# Shaping a minibinder against an L,D-transpeptidase domain

The target is an L,D-TPase catalytic domain-containing protein from Alphaproteobacteria, and the sequence may cover just one domain of it. Its site consists mostly of loops and short helical stretches, mixing aromatic side chains, prolines and arginines. Every structure and outcome here is a computer prediction, and none comes from an experiment.

Target sequence: MTVTRRHFLASAAAAVFAAPAAAQTAEQRVVQIPYEWLPTDVELAAATQPGVIHVDLANTWLYWITGPQAARRYKIAVGAAGRNFRGQATIRRKAEWPSWTPTASMIRAEPHIYAQSAGGLPGGHPRNPLGARALYLYQGNRDTLYRIHGTPQPWTMGRSFSSGCIRMINEHMIDLYDRVPIGTRVVVG

Starting binder, 66 residues with three helices: MSKFEIVKKELKKEKLFEDFSDEQLDLFVTNMFMDYIESQKDEEKPIEPEDVVKFAKEVMEEFKKQ

The two are predicted to dock like this:
Amino acid sequence: MTVTRRHFLASAAAAVFAAPAAAQTAEQRVVQIPYEWLPTDVELAAATQPGVIHVDLANTWLYWITGPQAARRYKIAVGAAGRNFRGQATIRRKAEWPSWTPTASMIRAEPHIYAQSAGGLPGGHPRNPLGARALYLYQGNRDTLYRIHGTPQPWTMGRSFSSGCIRMINEHMIDLYDRVPIGTRVVVG
Amino acid sequence: MSKFEIVKKELKKEKLFEDFSDEQLDLFVTNMFMDYIESQKDEEKPIEPEDVVKFAKEVMEEFKKQ
Repeated sequence: MTVTRRHFLASAAAAVFAAPAAAQTAEQRVVQIPYEWLPTDVELAAATQPGVIHVDLANTWLYWITGPQAARRYKIAVGAAGRNFRGQATIRRKAEWPSWTPTASMIRAEPHIYAQSAGGLPGGHPRNPLGARALYLYQGNRDTLYRIHGTPQPWTMGRSFSSGCIRMINEHMIDLYDRVPIGTRVVVG
Repeated sequence: MSKFEIVKKELKKEKLFEDFSDEQLDLFVTNMFMDYIESQKDEEKPIEPEDVVKFAKEVMEEFKKQ
């Protein structure tokens, strides 16, 4: 997938400034996310099928294709080299405020961080790493175990460090989630 | 002193985190541990507080350059 990033729509610039200011809370006052990370409508270099998610692992961008040469672009965090899913998948499940339980391996390795959460954390808990939303990637009937999910913590966007799941700032994840129906194809490259 | 408290204490000394409330710093340190642990290929190796501090500072420094 080749996309051009030179042509931001006029609404992207205005929306970017308005959204950060309008969304500020006491928690958000500590941290202002970079202007370039705000969801932005962009023009694509070549015609692309609308209604598809394209993930650019190398540059840490996710594109929701909205028209033949139009997409909404989101900043993401991705997995470390060799840990990412690559190829095509379909979103078969969506969850608002998913619960989270640390794995036995996590608890064994660092019990002082994880043991008190061994029973699971409810959706919305400040320490729950899945954040506000999750999209679940399947190949046919097989759950790939890869997710696109939120995070309340913006610090690692643009980094390639995770075990393979794609992370998005919660507000951006909600914006994507509300646009993406079950059945949506995802191309990861 | 726990690994968590060691990391939190070290980060409190840094100008990078001067605007964080105590609760915000707790959540940040928790997240940095989770992310650092996830970033390691060999999960059998013990996680040292110094490595988490280094990781957390690098993450925040890069974030603020944006």

Each mutant is made from the running best, initially this starting binder, and compared with it. Swaps always refer to the binder.

## The binder's second helix and C-terminal end

What happens with M to W at position 34, together with F to D at position 63?

Result: The pair is predicted to impair binding severely. In helix 2, M34 lies against target W100 and Y114, while in helix 3, F63 rests on target V31, I33, W37, P154 and W155. The mutant cannot be placed reliably on the target. A charge in that hydrophobic patch is a plausible cause, but the tryptophan may contribute too.

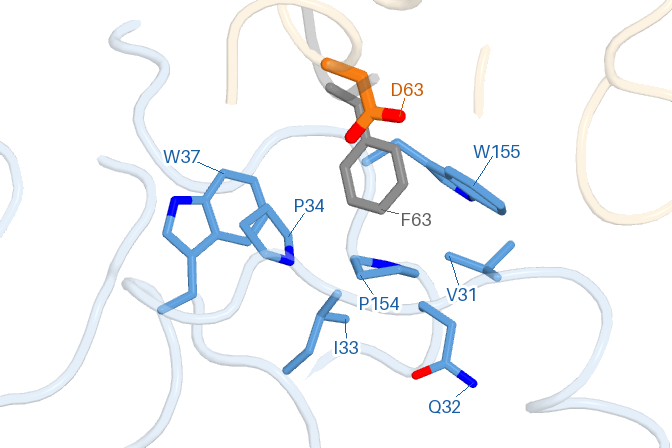
F to D at position 63, laid onto the earlier pose near target I33, W37 and W155, with the old side chain gray, the new one orange and target residues blue. These views use one predicted model apiece and draw its polar contacts as dashes; the text counts only contacts that most of the models share.

How about D to M at position 35 and E to A at position 43?

Result: Again, the swaps are predicted to impair binding greatly. D35 in helix 2 touches target F161 and forms a salt bridge with target R167, whereas E43, in a loop, only grazes target S105. No dependable binding pose emerges. Methionine cannot form that salt bridge, making it the likelier culprit, though neither swap is tested alone.

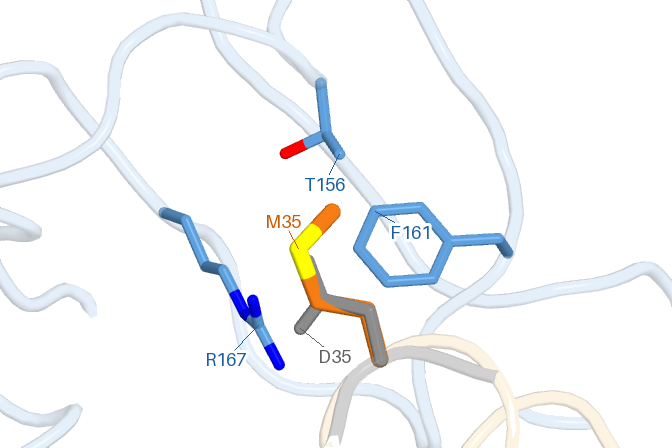
D to M at position 35, laid onto the earlier pose beside target F161 and R167.

What follows from Q to L at position 24 and M to F at position 34?

Result: Together they are predicted to improve binding greatly, and this mutant becomes the running best. Position 24 in helix 2 trades target V30 for E27 and W155. F34 keeps target W100 and reaches M106, P129 and R167. Leucine suits a tryptophan neighbour, and a flat ring may fill the W100 pocket better than methionine, but the credit cannot be divided.

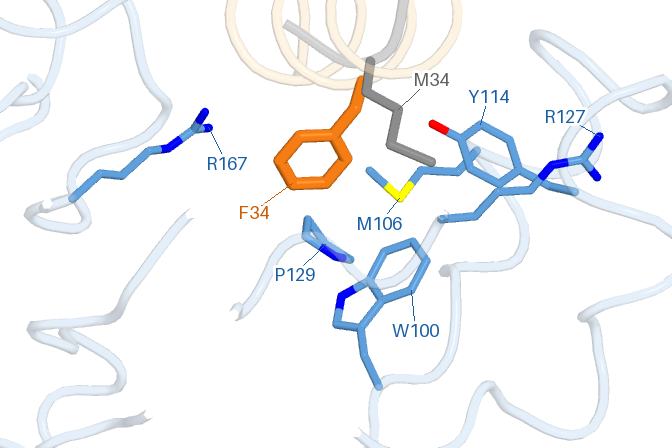
M to F at position 34 among target W100, M106, Y114, P129 and R167.

And N to F at position 31?

Result: This swap is predicted to improve binding, so it joins L24 and F34 in the running best. The asparagine in helix 2 rests only on target Q153, while the phenylalanine also meets R127, N128, P129 and P152. Prolines make good partners for an aromatic ring, which probably covers surface the smaller side chain leaves open.

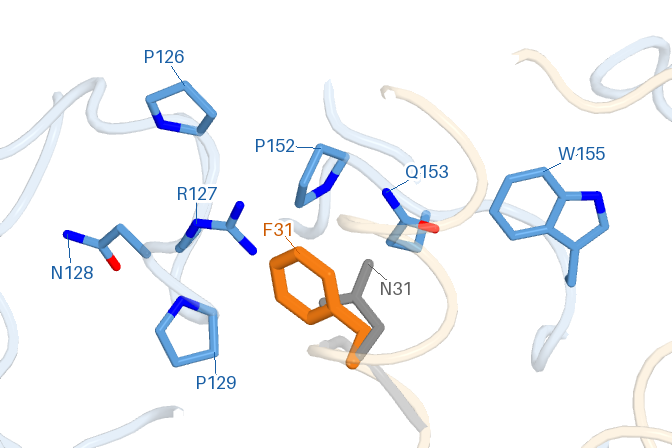
N to F at position 31 beside target R127, N128, P129, P152 and Q153.

## The binder's termini and the target's W155 patch

What does M to I at position 60 do?

Result: Predicted binding is essentially unchanged, and the running best stays. Both side chains sit in helix 3 against target W155, suggesting that either hydrophobic shape serves.

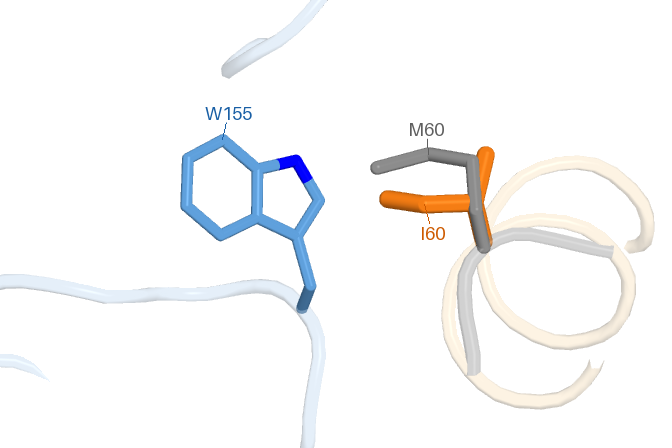
M to I at position 60 next to target W155.

What about K to L at position 3, in helix 1?

Result: The swap is predicted to leave binding much as it is, and is not kept. Lysine and leucine alike only brush target A109 and E110, so the chemistry here probably matters little.

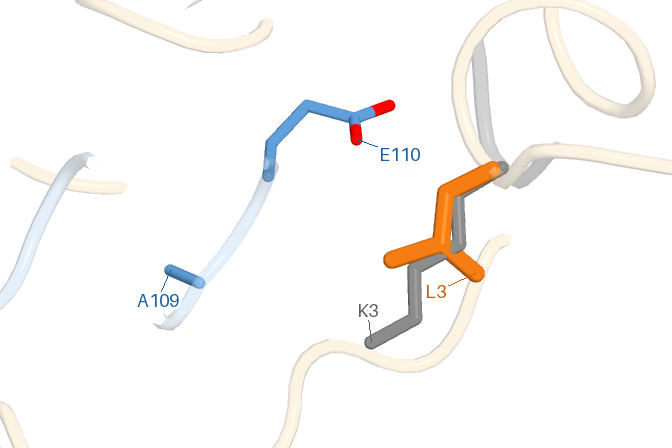
K to L at position 3 near target A109 and E110.

How does F to D at position 28 fare?

Result: It is predicted to impair binding sharply. F28 in helix 2 lies against target W155. Aspartate still touches W155 and adds hydrogen bonds to it and to target Q153, but binder residues 19 to 21 lose contacts with target A26, E27 and V30. The new bonds apparently cannot repay the cost of replacing a ring with a charge that must shed water.

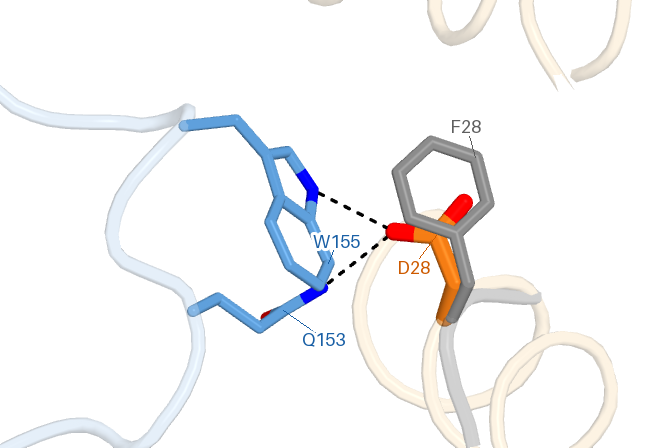
F to D at position 28 beside target Q153 and W155.

What comes of E to M at position 62 with F to E at position 63?

Result: This helix 3 pair is predicted to impair binding heavily. M62 settles against target R159, which the glutamate hardly reaches. However, E63 makes no lasting contact, abandoning target I33, W37 and W155. Both mutants with an acid at 63 fare badly, which suggests a need for hydrophobic character, although each carries a second swap.

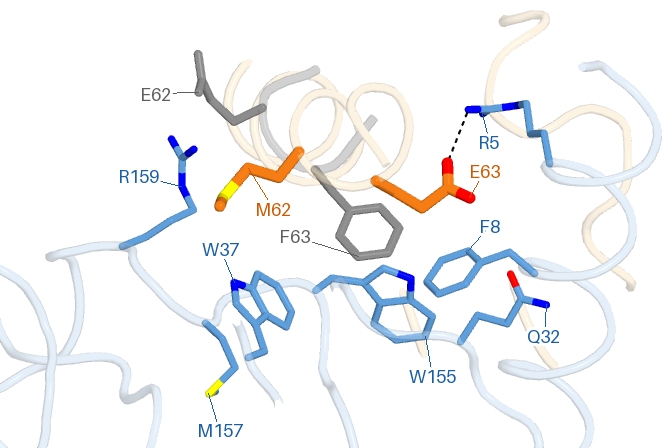
F to E at position 63 and E to M at position 62, with target W37, W155 and R159.

What if D to H at position 26 accompanies Q to E at position 66?

Result: The combination is predicted to impair binding. D26 in helix 2 just skims target R127, and histidine loses even that. Terminal residue 66 stays against target P34 and W37. Losing a negative charge near an arginine might matter, but the contacts offer no clear explanation.

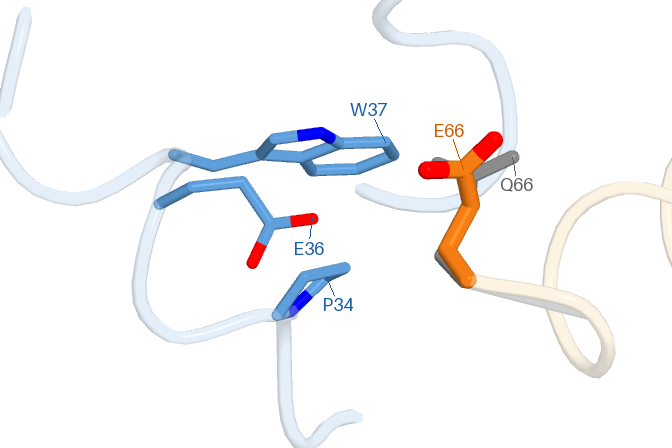
Q to E at position 66 near target P34, E36 and W37.

## The aromatic contacts and the surface around target R127

What is the effect of F to I at position 34 plus F to W at position 63?

Result: These swaps are predicted to impair binding. I34 stays among target W100, M106, Y114 and P129, but loses R167 and the backbone hydrogen bond with Y114. W63 keeps phenylalanine's partners, adds target V31, Q32 and P154, and hydrogen-bonds to the backbone of target V30. Binder S39 and F55 also leave target F161. Extra contacts thus guarantee nothing, and either swap could be responsible.

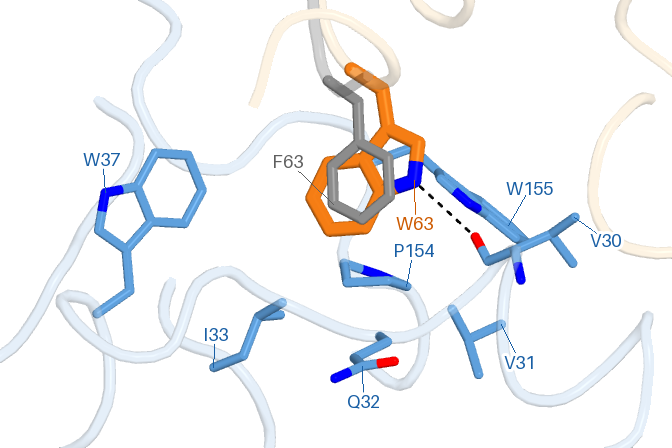
F to W at position 63 among target V30, I33, W37, P154 and W155.

How do E to S at position 5 and F to Y at position 34 compare?

Result: Little change in binding is predicted, and the running best stands. Position 5 in helix 1 gives up a glancing contact with target H112. Y34 reproduces phenylalanine's contacts, so the pocket seems to accept either ring.

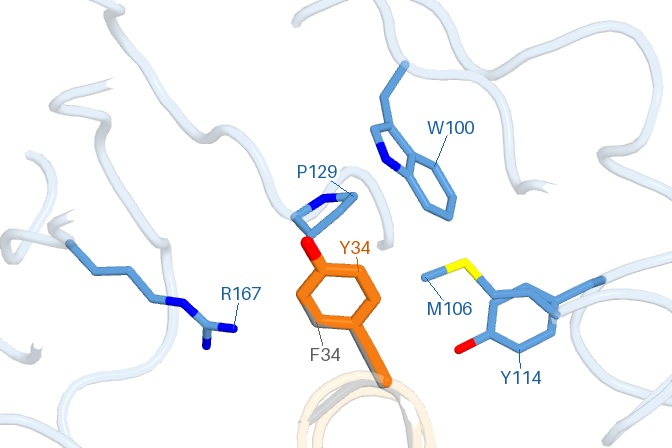
F to Y at position 34 among target W100, M106, Y114, P129 and R167.

What happens with L to N at position 27?

Result: Binding is predicted to hold about level, and leucine stays. L27 in helix 2 rests on target P126, whereas asparagine only grazes P126, R127 and Q153. That hydrophobic contact evidently contributes little.

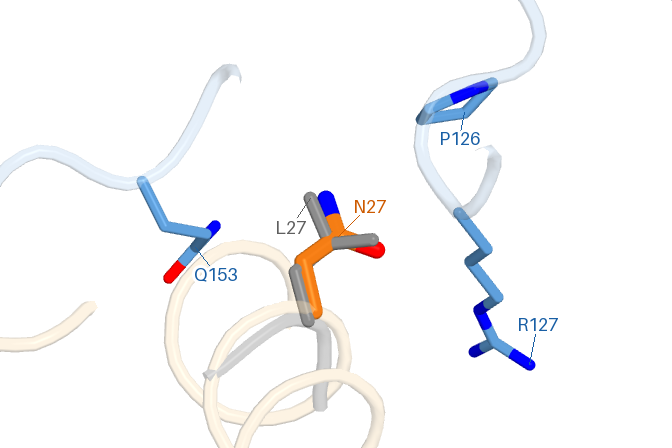
L to N at position 27 near target P126, R127 and Q153.

What about F to Y at position 20 together with F to Y at position 55?

Result: The two hydroxyls are predicted to impair binding. In its loop, Y20 keeps target W155 and gains a hydrogen bond to it, but loses target V30. Y55 in helix 3 still meets target F161. Binder F34 also loses its links to target Y114 and R167. The added polarity may shift the fit, though neither swap can be blamed alone.

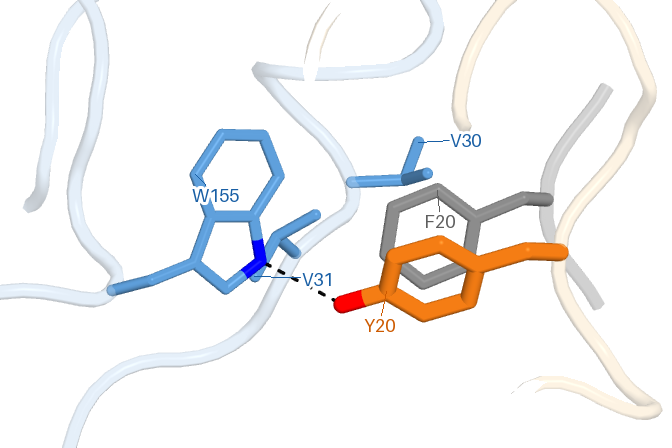
F to Y at position 20 beside target V30, V31 and W155.

And F to I at position 55?

Result: The prediction shows no real change in binding, so F55 remains. Isoleucine also reaches target F161, suggesting that a ring is optional here.

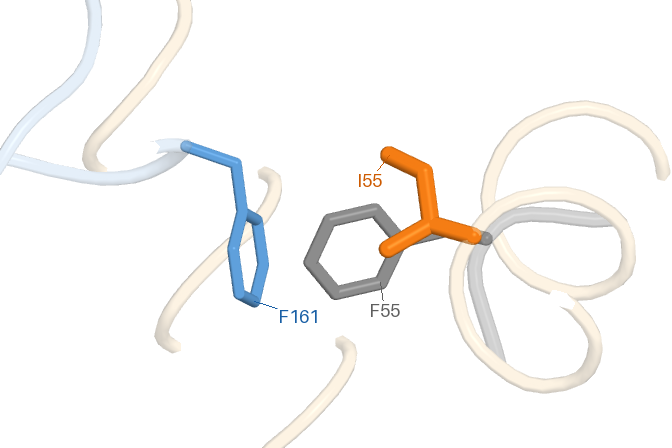
F to I at position 55 next to target F161.

What does T to V at position 30 do?

Result: Valine is predicted to improve binding, and it enters the running best. Threonine in helix 2 touches target R127, and valine keeps that contact while adding target I113. The two are similar in shape, so replacing a hydroxyl with a methyl probably suits the neighbouring isoleucine.

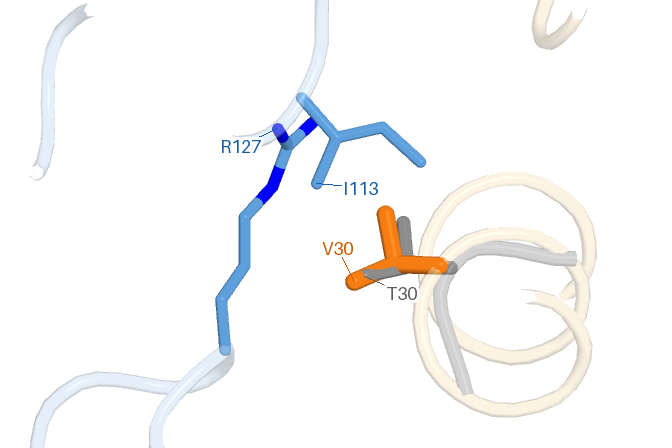
T to V at position 30 beside target I113 and R127.

## The whole interface

The overall best carries L24, V30, F31 and F34. Its interface is modelled with confidence, and it is predicted to bind far better than the starting binder.

Final sequence: MSKFEIVKKELKKEKLFEDFSDELLDLFVVFMFFDYIESQKDEEKPIEPEDVVKFAKEVMEEFKKQ

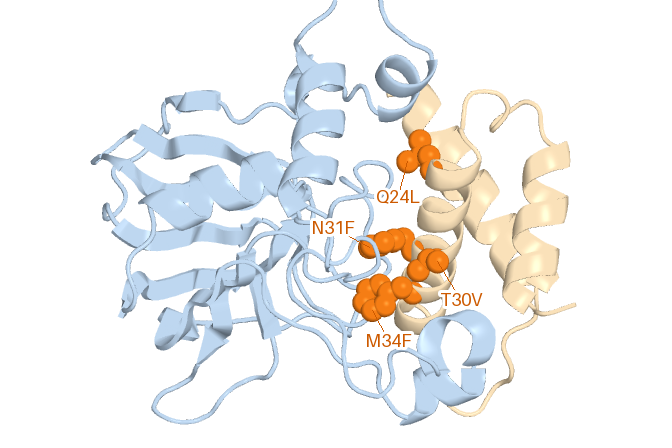
The final complex, with the target pale blue, the binder pale orange and the side chains that differ from the start as orange spheres.

The predictions favor a largely hydrophobic face on the binder's helix 2. They support valine at 30 against target I113 and R127, phenylalanine at 31 against target P129 and P152, and phenylalanine at 28 on target W155. With less certainty, because the swaps come in pairs, they favor leucine at 24, phenylalanine or tyrosine at 34 beside target W100, aspartate at 35 facing target R167, and phenylalanine at 20 and 63 around target W155.

Binder positions 3 and 27 look tolerant, and 55 and 60 accept isoleucine. Above all, the predictions argue against acidic side chains at 28 and probably 63, and against trading hydrophobic contact around target W155 for hydrogen bonds.